Substitutions in a minibinder against a glyoxalase-family domain protein

The target is a glyoxalase/fosfomycin resistance/dioxygenase domain-containing protein from Pentapetalae.

Target sequence: MAAASFRWILQLHKDVPKAARFYSEGLDFTLNVCTLRWAELQSGPLKLALMQSPSDHVVQNGNSSLLSFTVTDINSAVTKLMALGAELDGSIKYEIHGKVAAMRCIDGHMLGLYEPA

Starting binder sequence: DNEKYSLIVVFDVKKEDLDEFIEELREFAKKNGMELEVLGVEEESEDELLLYVVFFVSKENFFKFLQ

Predicted structure:
């Protein structure tokens, strides 16, 4: 097995401070570093880096990021994230093992939400 | 026009292990129905690299991962 370790999940954003506030306020990330061009956030074992894109690359196909979060109350999480500018993609789905939702967020990044049963 | 989601991930990897780790990531991606593209590497120290990769996944597979 190769000697490697996870460092960051990386997202490209046009407005890094705004995206940093989205994650810190909306998903309770700890904001460790924030500049105009770079931010580092953490939520438990998840390390998230935000890098400024100098163009509209973040809105092109293949630039959406994929993250999923476990939440205690999916309706509250959806409402809170919508207040921060996200859109619910479709509806909250009710499954045997819990509830799931997909959010379309700042700069075209997709987030998954999961509320365990 | 198939929409896909992407995830850029950065790893610390020893220079000597780079090719092996990339192959491990490709097998992981294949096993999980994802595509992998290596974006590049940056030298972090004498022995270590930062490896930048992107995983692409279809919307259909994304919703499967949420369950």
């Amino acid at each position: 097995m190769a000697a490697a370790s996870f460092r960051w999940i990386l997202q490209l954003h046009k407005d890094v401070p705004k995206a940093a506030r989205f994650y810190s306020e909306g998903l309770d990330f700890t904001l460790n570093v924030c500049t105009l061009r770079w931010a580092e956030l953490q939520s438990g074992p998840l390390k998230l880096a935000l890098m400024q894109s100098p163009s509209d690359h973040v809105v092109q196909n293949g630039n959406s990021s994929l993250l999923s979060f476990t939440v205690t109350d999916i309706n509250s999480a959806v409402t809170k994230l919508m207040a921060l500018g996200a859109e619910l993609d479709g509806s909250i789905k009710y499954e045997i093992h819990g509830k799931v939702a997909a959010m379309r967020c700042i700069d075209g990044h997709m987030l998954g939400l999961y509320e365990p049963a | 026009d198939n929409e896909k989601y992407s995830l850029i991930v950065v790893f610390d990897v020893k220079k000597e292990d780079l090719d092996e780790f990339i192959e491990e990531l490709r097998e992981f991606a294949k096993k999980n129905g994802m595509e992998l593209e290596v974006l590049g590497v940056e030298e972090e120290s004498e022995d270590e690299l930062l490896l930048y990769v992107v995983f692409f996944v279809s919307k259909e597979n994304f919703f499967k991962f949420l369950q």

All structures and binding outcomes here are computed predictions rather than measurements.

The first variant combines V9Y and L50W, and the predicted result is probably a loss in affinity. In the starting binder, V9 on the first strand rests against target F6, and L50 on the third strand lies against target R7. With both enlarged, the binder has no reliable placement on the target. Crowding by the aromatic rings is a plausible cause, though either substitution could be responsible. The starting design remains the running best.

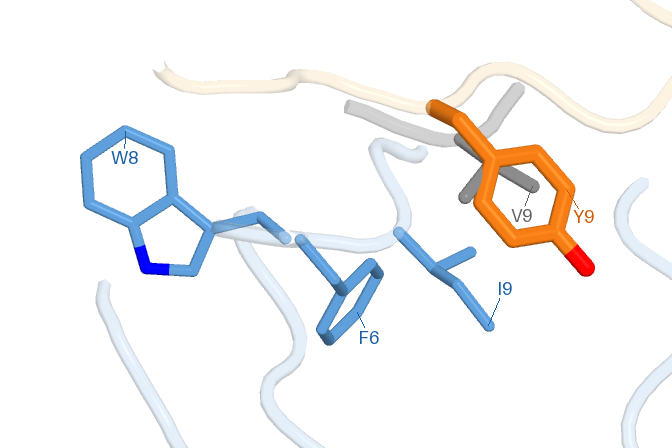
V9Y near target F6, W8 and I9, with the old side chain in gray, the new one in orange and target residues in blue. Dashes in these pictures mark polar contacts in a single prediction; a bond that most other predictions lack is treated as absent in the text.

With S6G and E27K, the predicted interface is about as good as that of the running best. On the binder's first strand, G6 keeps the backbone hydrogen bonds of S6 to target S64 and S65 but drops the one to target L66, which also loses contact with binder L7 and V57. Position 27, on the binder's first helix, makes no lasting contact in either form. Pairing through the backbone may explain why the serine side chain is dispensable. Neither substitution is kept.

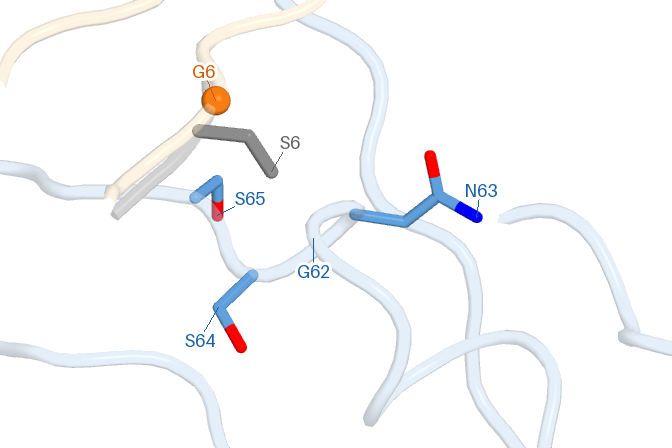
S6G with target G62, N63, S64 and S65.

According to the prediction, F56T with L66S makes the binder no better or worse at holding the target. Binder position 56, on the third strand, has no consistent contact before or after. Binder L66, on the second helix, touches target V100 and G112, which the short serine does not reach. Packing against target L66 and A102 is lost too, and the contacts do not explain why this costs so little. The running best is unchanged.

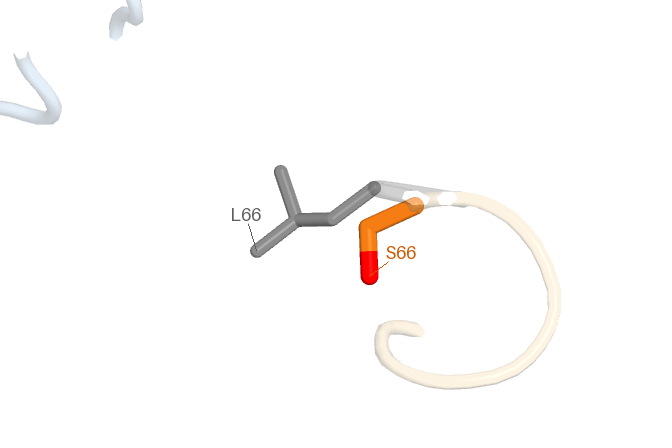
Binder L66S, with the old binder laid onto the new pose and no target residue close enough to draw.

For the variant carrying Y5F, S6G, E48I and V54K, computed binding shows a gain over the running best. On the binder's first strand, Y5 touches only target M110, whereas F5, lacking the hydroxyl, also lies against target S64, S65 and L66. Binder G6 pairs with the backbone of target G62 and S64 instead of S64 through L66.

On the binder's third strand, position 48 stays out of contact, but the long K54 reaches where valine does not, donating hydrogen bonds to target N63 and the backbone of G62. The broader packing and new polar contacts may outweigh some lost packing on target L66 and G112, although no single substitution can be credited. All four are carried forward.

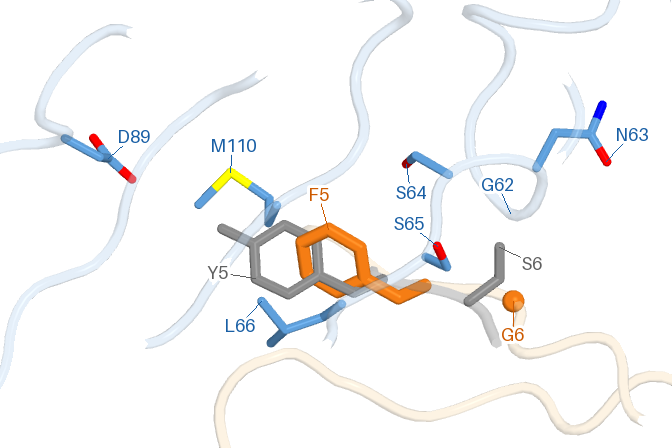
Y5F and S6G with target G62 through L66, D89 and M110.

There is reason to expect that F5E, I8R, V13L and D17E together make binding far weaker. On the first strand of the running best, F5 covers the patch around target L66 and M110, I8 pairs with and leans on target L10, and V13 meets target A4. Binder D17, on the first helix, only grazes target A3. The variant yields no dependable pose. Putting charges at two hydrophobic contacts is a likely cause, and the set is discarded.

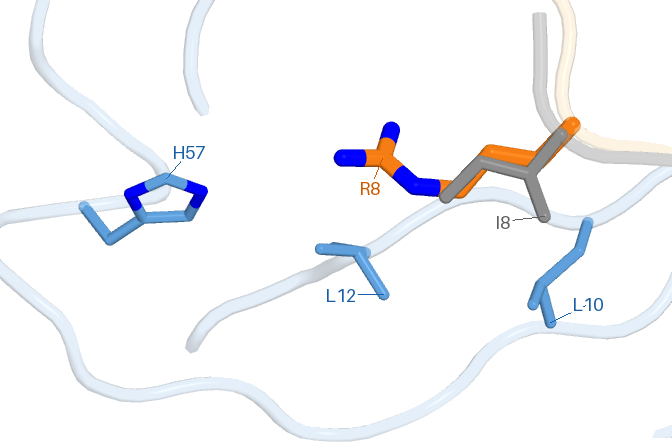
I8R with target L10, L12 and H57.

Variant F62H is predicted to be affinity-preserving. On the binder's second helix, F62 spans target L66, L67 and S68, while the smaller, more polar histidine touches only the first of these. Binder F63 gains contact with target L66, perhaps in compensation, and binder K59 loses its salt bridge to target D89. The running best stays as it is.

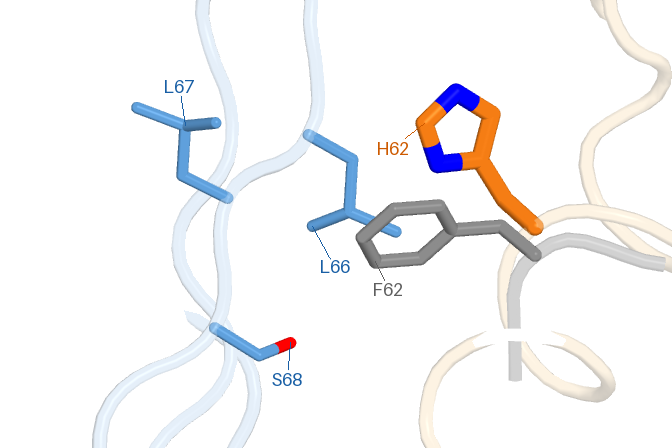
F62H with target L66, L67 and S68.

The modelled result for G6T is probably a loss in affinity. Binder T6 hydrogen bonds to the backbone of target N63, S64 and L66, but gives up glycine's pairing with target G62. Binder F5 also leaves target S64, and binder F56 leaves target G62. A branched side chain may shift the way this target loop lies against the binder, at a cost the new bonds do not repay. G6 is retained.

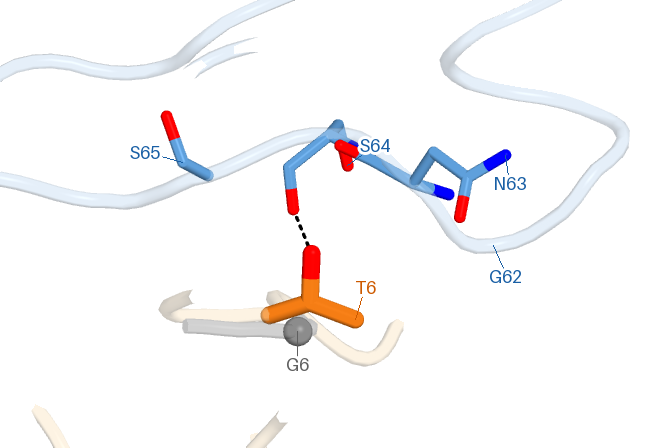
G6T with target G62, N63, S64 and S65.

The computed interface for K4E is likely on a par with that of the running best. K4, early in the binder's first strand, forms hydrogen bonds through its backbone to target N61 and G62, while E4 has no persistent contact. Those bonds at the edge of the interface appear to contribute little. The variant is not adopted.

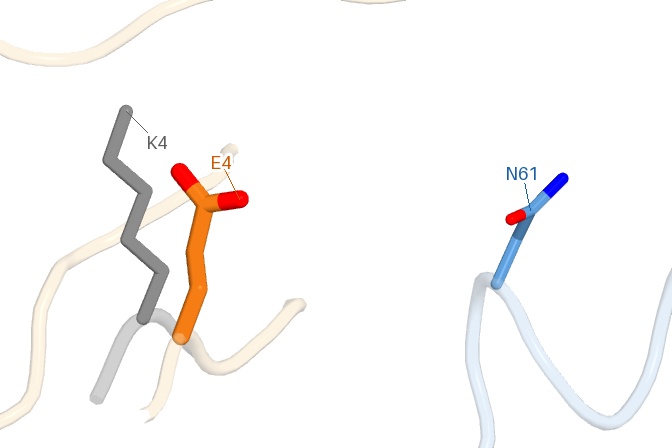
K4E with target N61.

According to the prediction, L7N makes the binder better at holding the target. On the binder's first strand, L7 rests against target I9. Asparagine trades that contact for a hydrogen bond to the backbone of target L66, and binder V57 regains its packing on the same residue. The amide probably suits this spot because it can satisfy a backbone polar group, which leucine cannot do. L7N joins the running best.

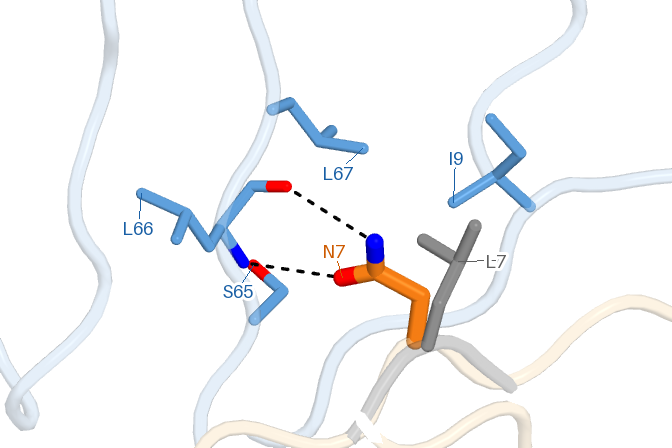
L7N with target I9, S65, L66 and L67.

For F21Y, modelled binding comes out level with the running best. F21, on the binder's first helix, sits against target A4. Tyrosine keeps that contact and adds target A2, while binder Q67 gains a hydrogen bond to target E95. The target's N-terminal alanines seem to accept either ring, and F21 stays.

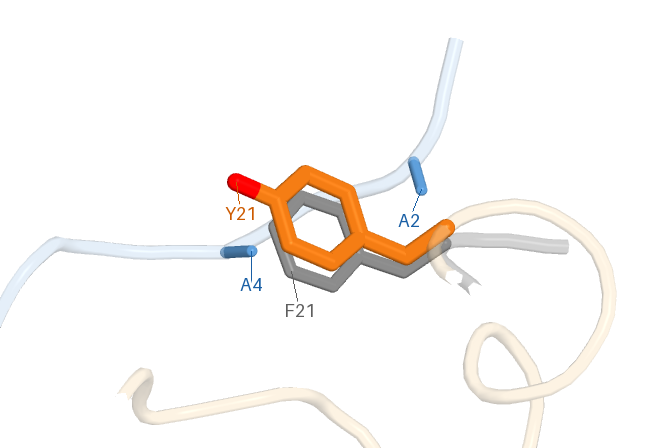
F21Y with target A2 and A4.

Together, N7L, D12S, N32R and F63L are expected to weaken binding. Binder L7 returns to target I9 and forfeits the bond to target L66. Further along the binder strand, S12 keeps the backbone pairing with target S5 but replaces the salt bridge to target R7 with a hydrogen bond and packing. On the binder's second helix, L63 loses the contacts F63 makes with target L66, A102 and G112, and position 32 on the first helix stays out of contact. Undoing L7N probably explains some of the loss, and the missing charge and ring may add to it. None is kept.

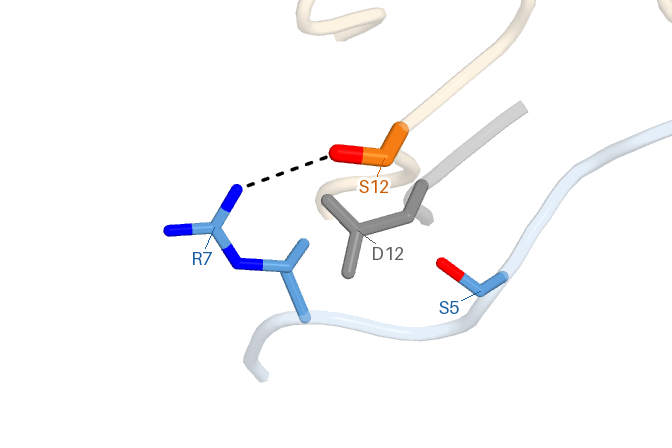
D12S with target S5 and R7.

The variant with F11E and Q67N is predicted to be strongly affinity-lowering. F11, on the binder's first strand, lies against target S5 and F6, whereas the binder's terminal Q67 just brushes target E95. No trustworthy pose emerges for the variant. A carboxylate in place of a ring packed against another aromatic is the likelier cause, though it is not tested alone. Both substitutions are dropped.

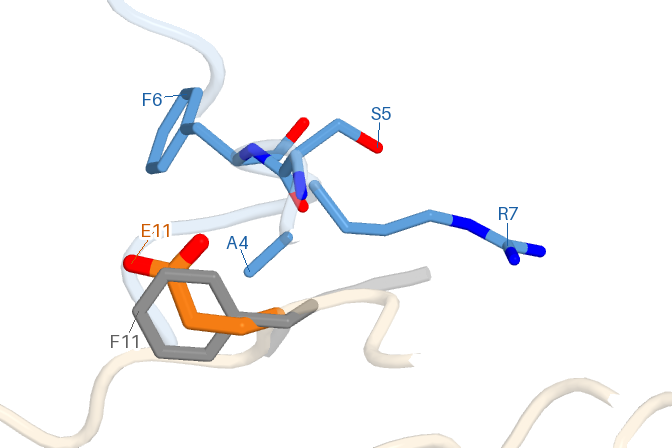
F11E with target A4, S5, F6 and R7.

For D17A, V41I, D47N and F62Y, the prediction reads as a probable loss in affinity. Binder A17 skims target A3 much as aspartate does, and binder positions 41 (second strand) and 47 (a loop) remain out of contact. Binder Y62 adds a hydrogen bond to the backbone of target S68 but leaves target L67. Binder V57 and F63 lose target L66 and G112, respectively. These small shifts do not single out a cause, and the running best stands.

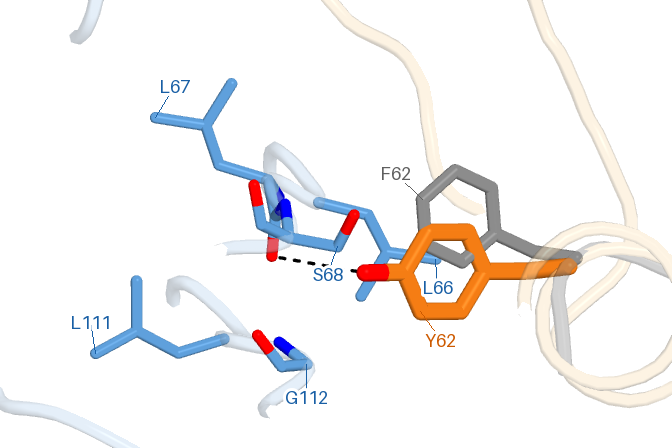
F62Y with target L66, L67, S68, L111 and G112.

With Y52F and F62D, the predicted interface roughly matches that of the running best. On the binder's third strand, either ring at position 52 meets target L10, so that contact does not need the hydroxyl. Binder D62 gives up the packing on target L66 through S68 and hardly reaches S68, while binder V57 and F63 also shed contacts. The tolerance suggests that a ring at position 62 is not essential. Neither substitution is carried forward.

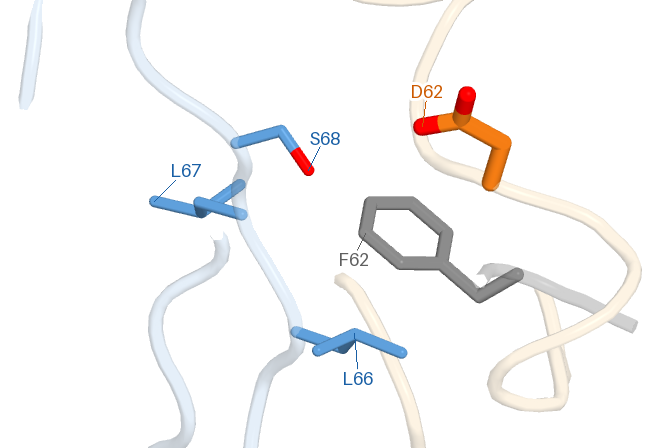
F62D with target L66, L67 and S68.

According to the prediction, F21M with F63Y makes the binder worse at holding the target. Binder M21 keeps target A4 and adds A2, but binder K14 loses its backbone pairing with target A3. Binder Y63 touches target V100 instead of L66, A102 and G112, and the packing of binder V57 and F62 changes too. The hydroxyl may fit this nonpolar patch poorly, or the frayed strand pairing may be at fault. Both phenylalanines are retained.

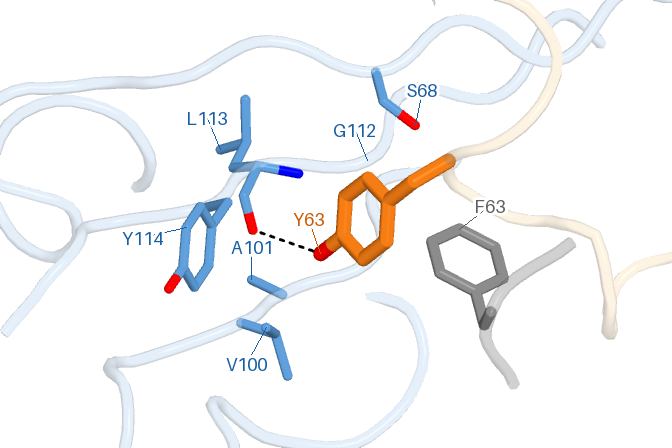
F63Y, with the old binder laid onto the new pose, near target S68, V100, A101, G112 and Y114.

For the variant with F5S, V13L, D17Y and Q67Y, computed binding shows a large loss relative to the running best. Binder S5 holds only target L66, losing S64, S65 and M110. Binder L13 still meets target A4, and the new tyrosines make fuller contacts, Y17 with target A3 and Y67 with target E95 and V100. However, binder E3 loses its salt bridge to target R104, and binder K59 and F63 part from target M110 and G112. Removing the F5 ring plausibly loosens this region, although V13L is also shared with the earlier F5E variant and cannot be cleared. The set is discarded.

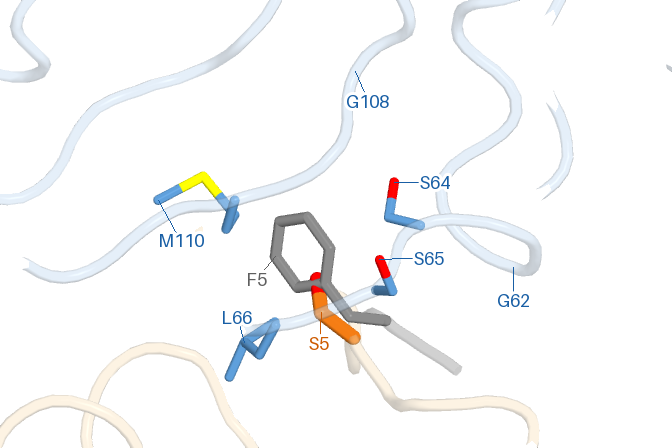
F5S with target G62, S64, S65, L66, G108 and M110.

There is reason to expect that K4E with F62H makes binding stronger. Binder K4 now only grazes target G62, so little contact is lost when E4 sits clear. Binder H62 packs less widely than phenylalanine, but stays on target L66 and uses its polar character to hydrogen bond with target S68. Binder K54 gains a bond to the backbone of target N61, while binder V57 leaves target L66. Each substitution is neutral alone in the earlier L7 background, so the gain may depend on their pairing, on N7, or on both. Both are carried forward.

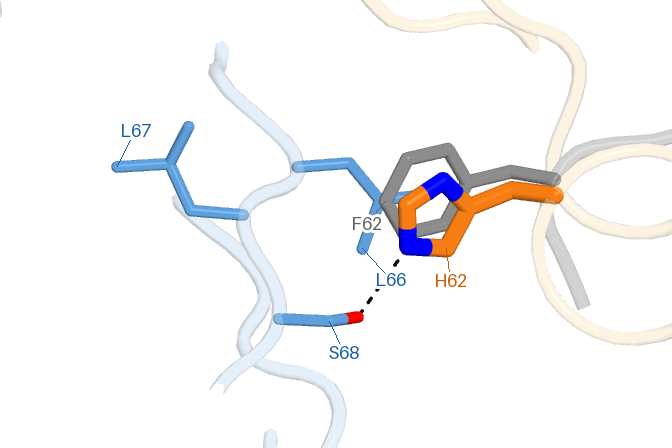
F62H with target L66, L67 and S68.

This variant is the overall best, and its predicted binding is far better than that of the start. It carries K4E, Y5F, S6G, L7N, E48I, V54K and F62H, and its interface is modelled with confidence.

Final binder sequence: DNEEFGNIVVFDVKKEDLDEFIEELREFAKKNGMELEVLGVEEESEDILLLYVKFFVSKENHFKFLQ

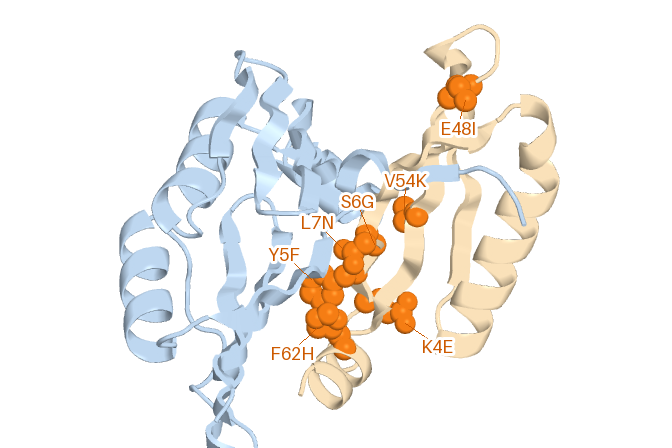
The whole final complex, with the target in pale blue, the binder in pale orange and side chains that differ from the start as orange spheres.

The predictions favor a binder whose first strand pairs with the target's N-terminal segment, joining the backbones of binder I8, V10, D12 and K14 to target residues between A3 and L10. The best design keeps this strand largely hydrophobic, with binder I8 and V10 on target L10, V9 and F11 on target F6, and V13 on target A4. Acidic binder D12 and E44 meet target R7, and binder positions 21 and 52 accept phenylalanine or tyrosine.

Against target N61 through S68, the predictions favor a mix of packing and hydrogen bonding: phenylalanine at binder position 5, glycine rather than threonine at 6, asparagine at 7, lysine at 54 and histidine at 62, with binder F63 covering the nonpolar patch around target A102 and G112. Only the preferences at 6 and 7 rest on single substitutions, and histidine at 62 helps only in combination.

The changes to avoid, as far as the combined variants show, are charges at binder positions 5, 8 and 11, a small side chain at 5, bulky rings at 9 and 50 together, and leucine or tyrosine at 63. Overall, the predictions favor keeping the hydrophobic contacts intact and placing polar side chains where the target's backbone, N63 or S68 can bond to them.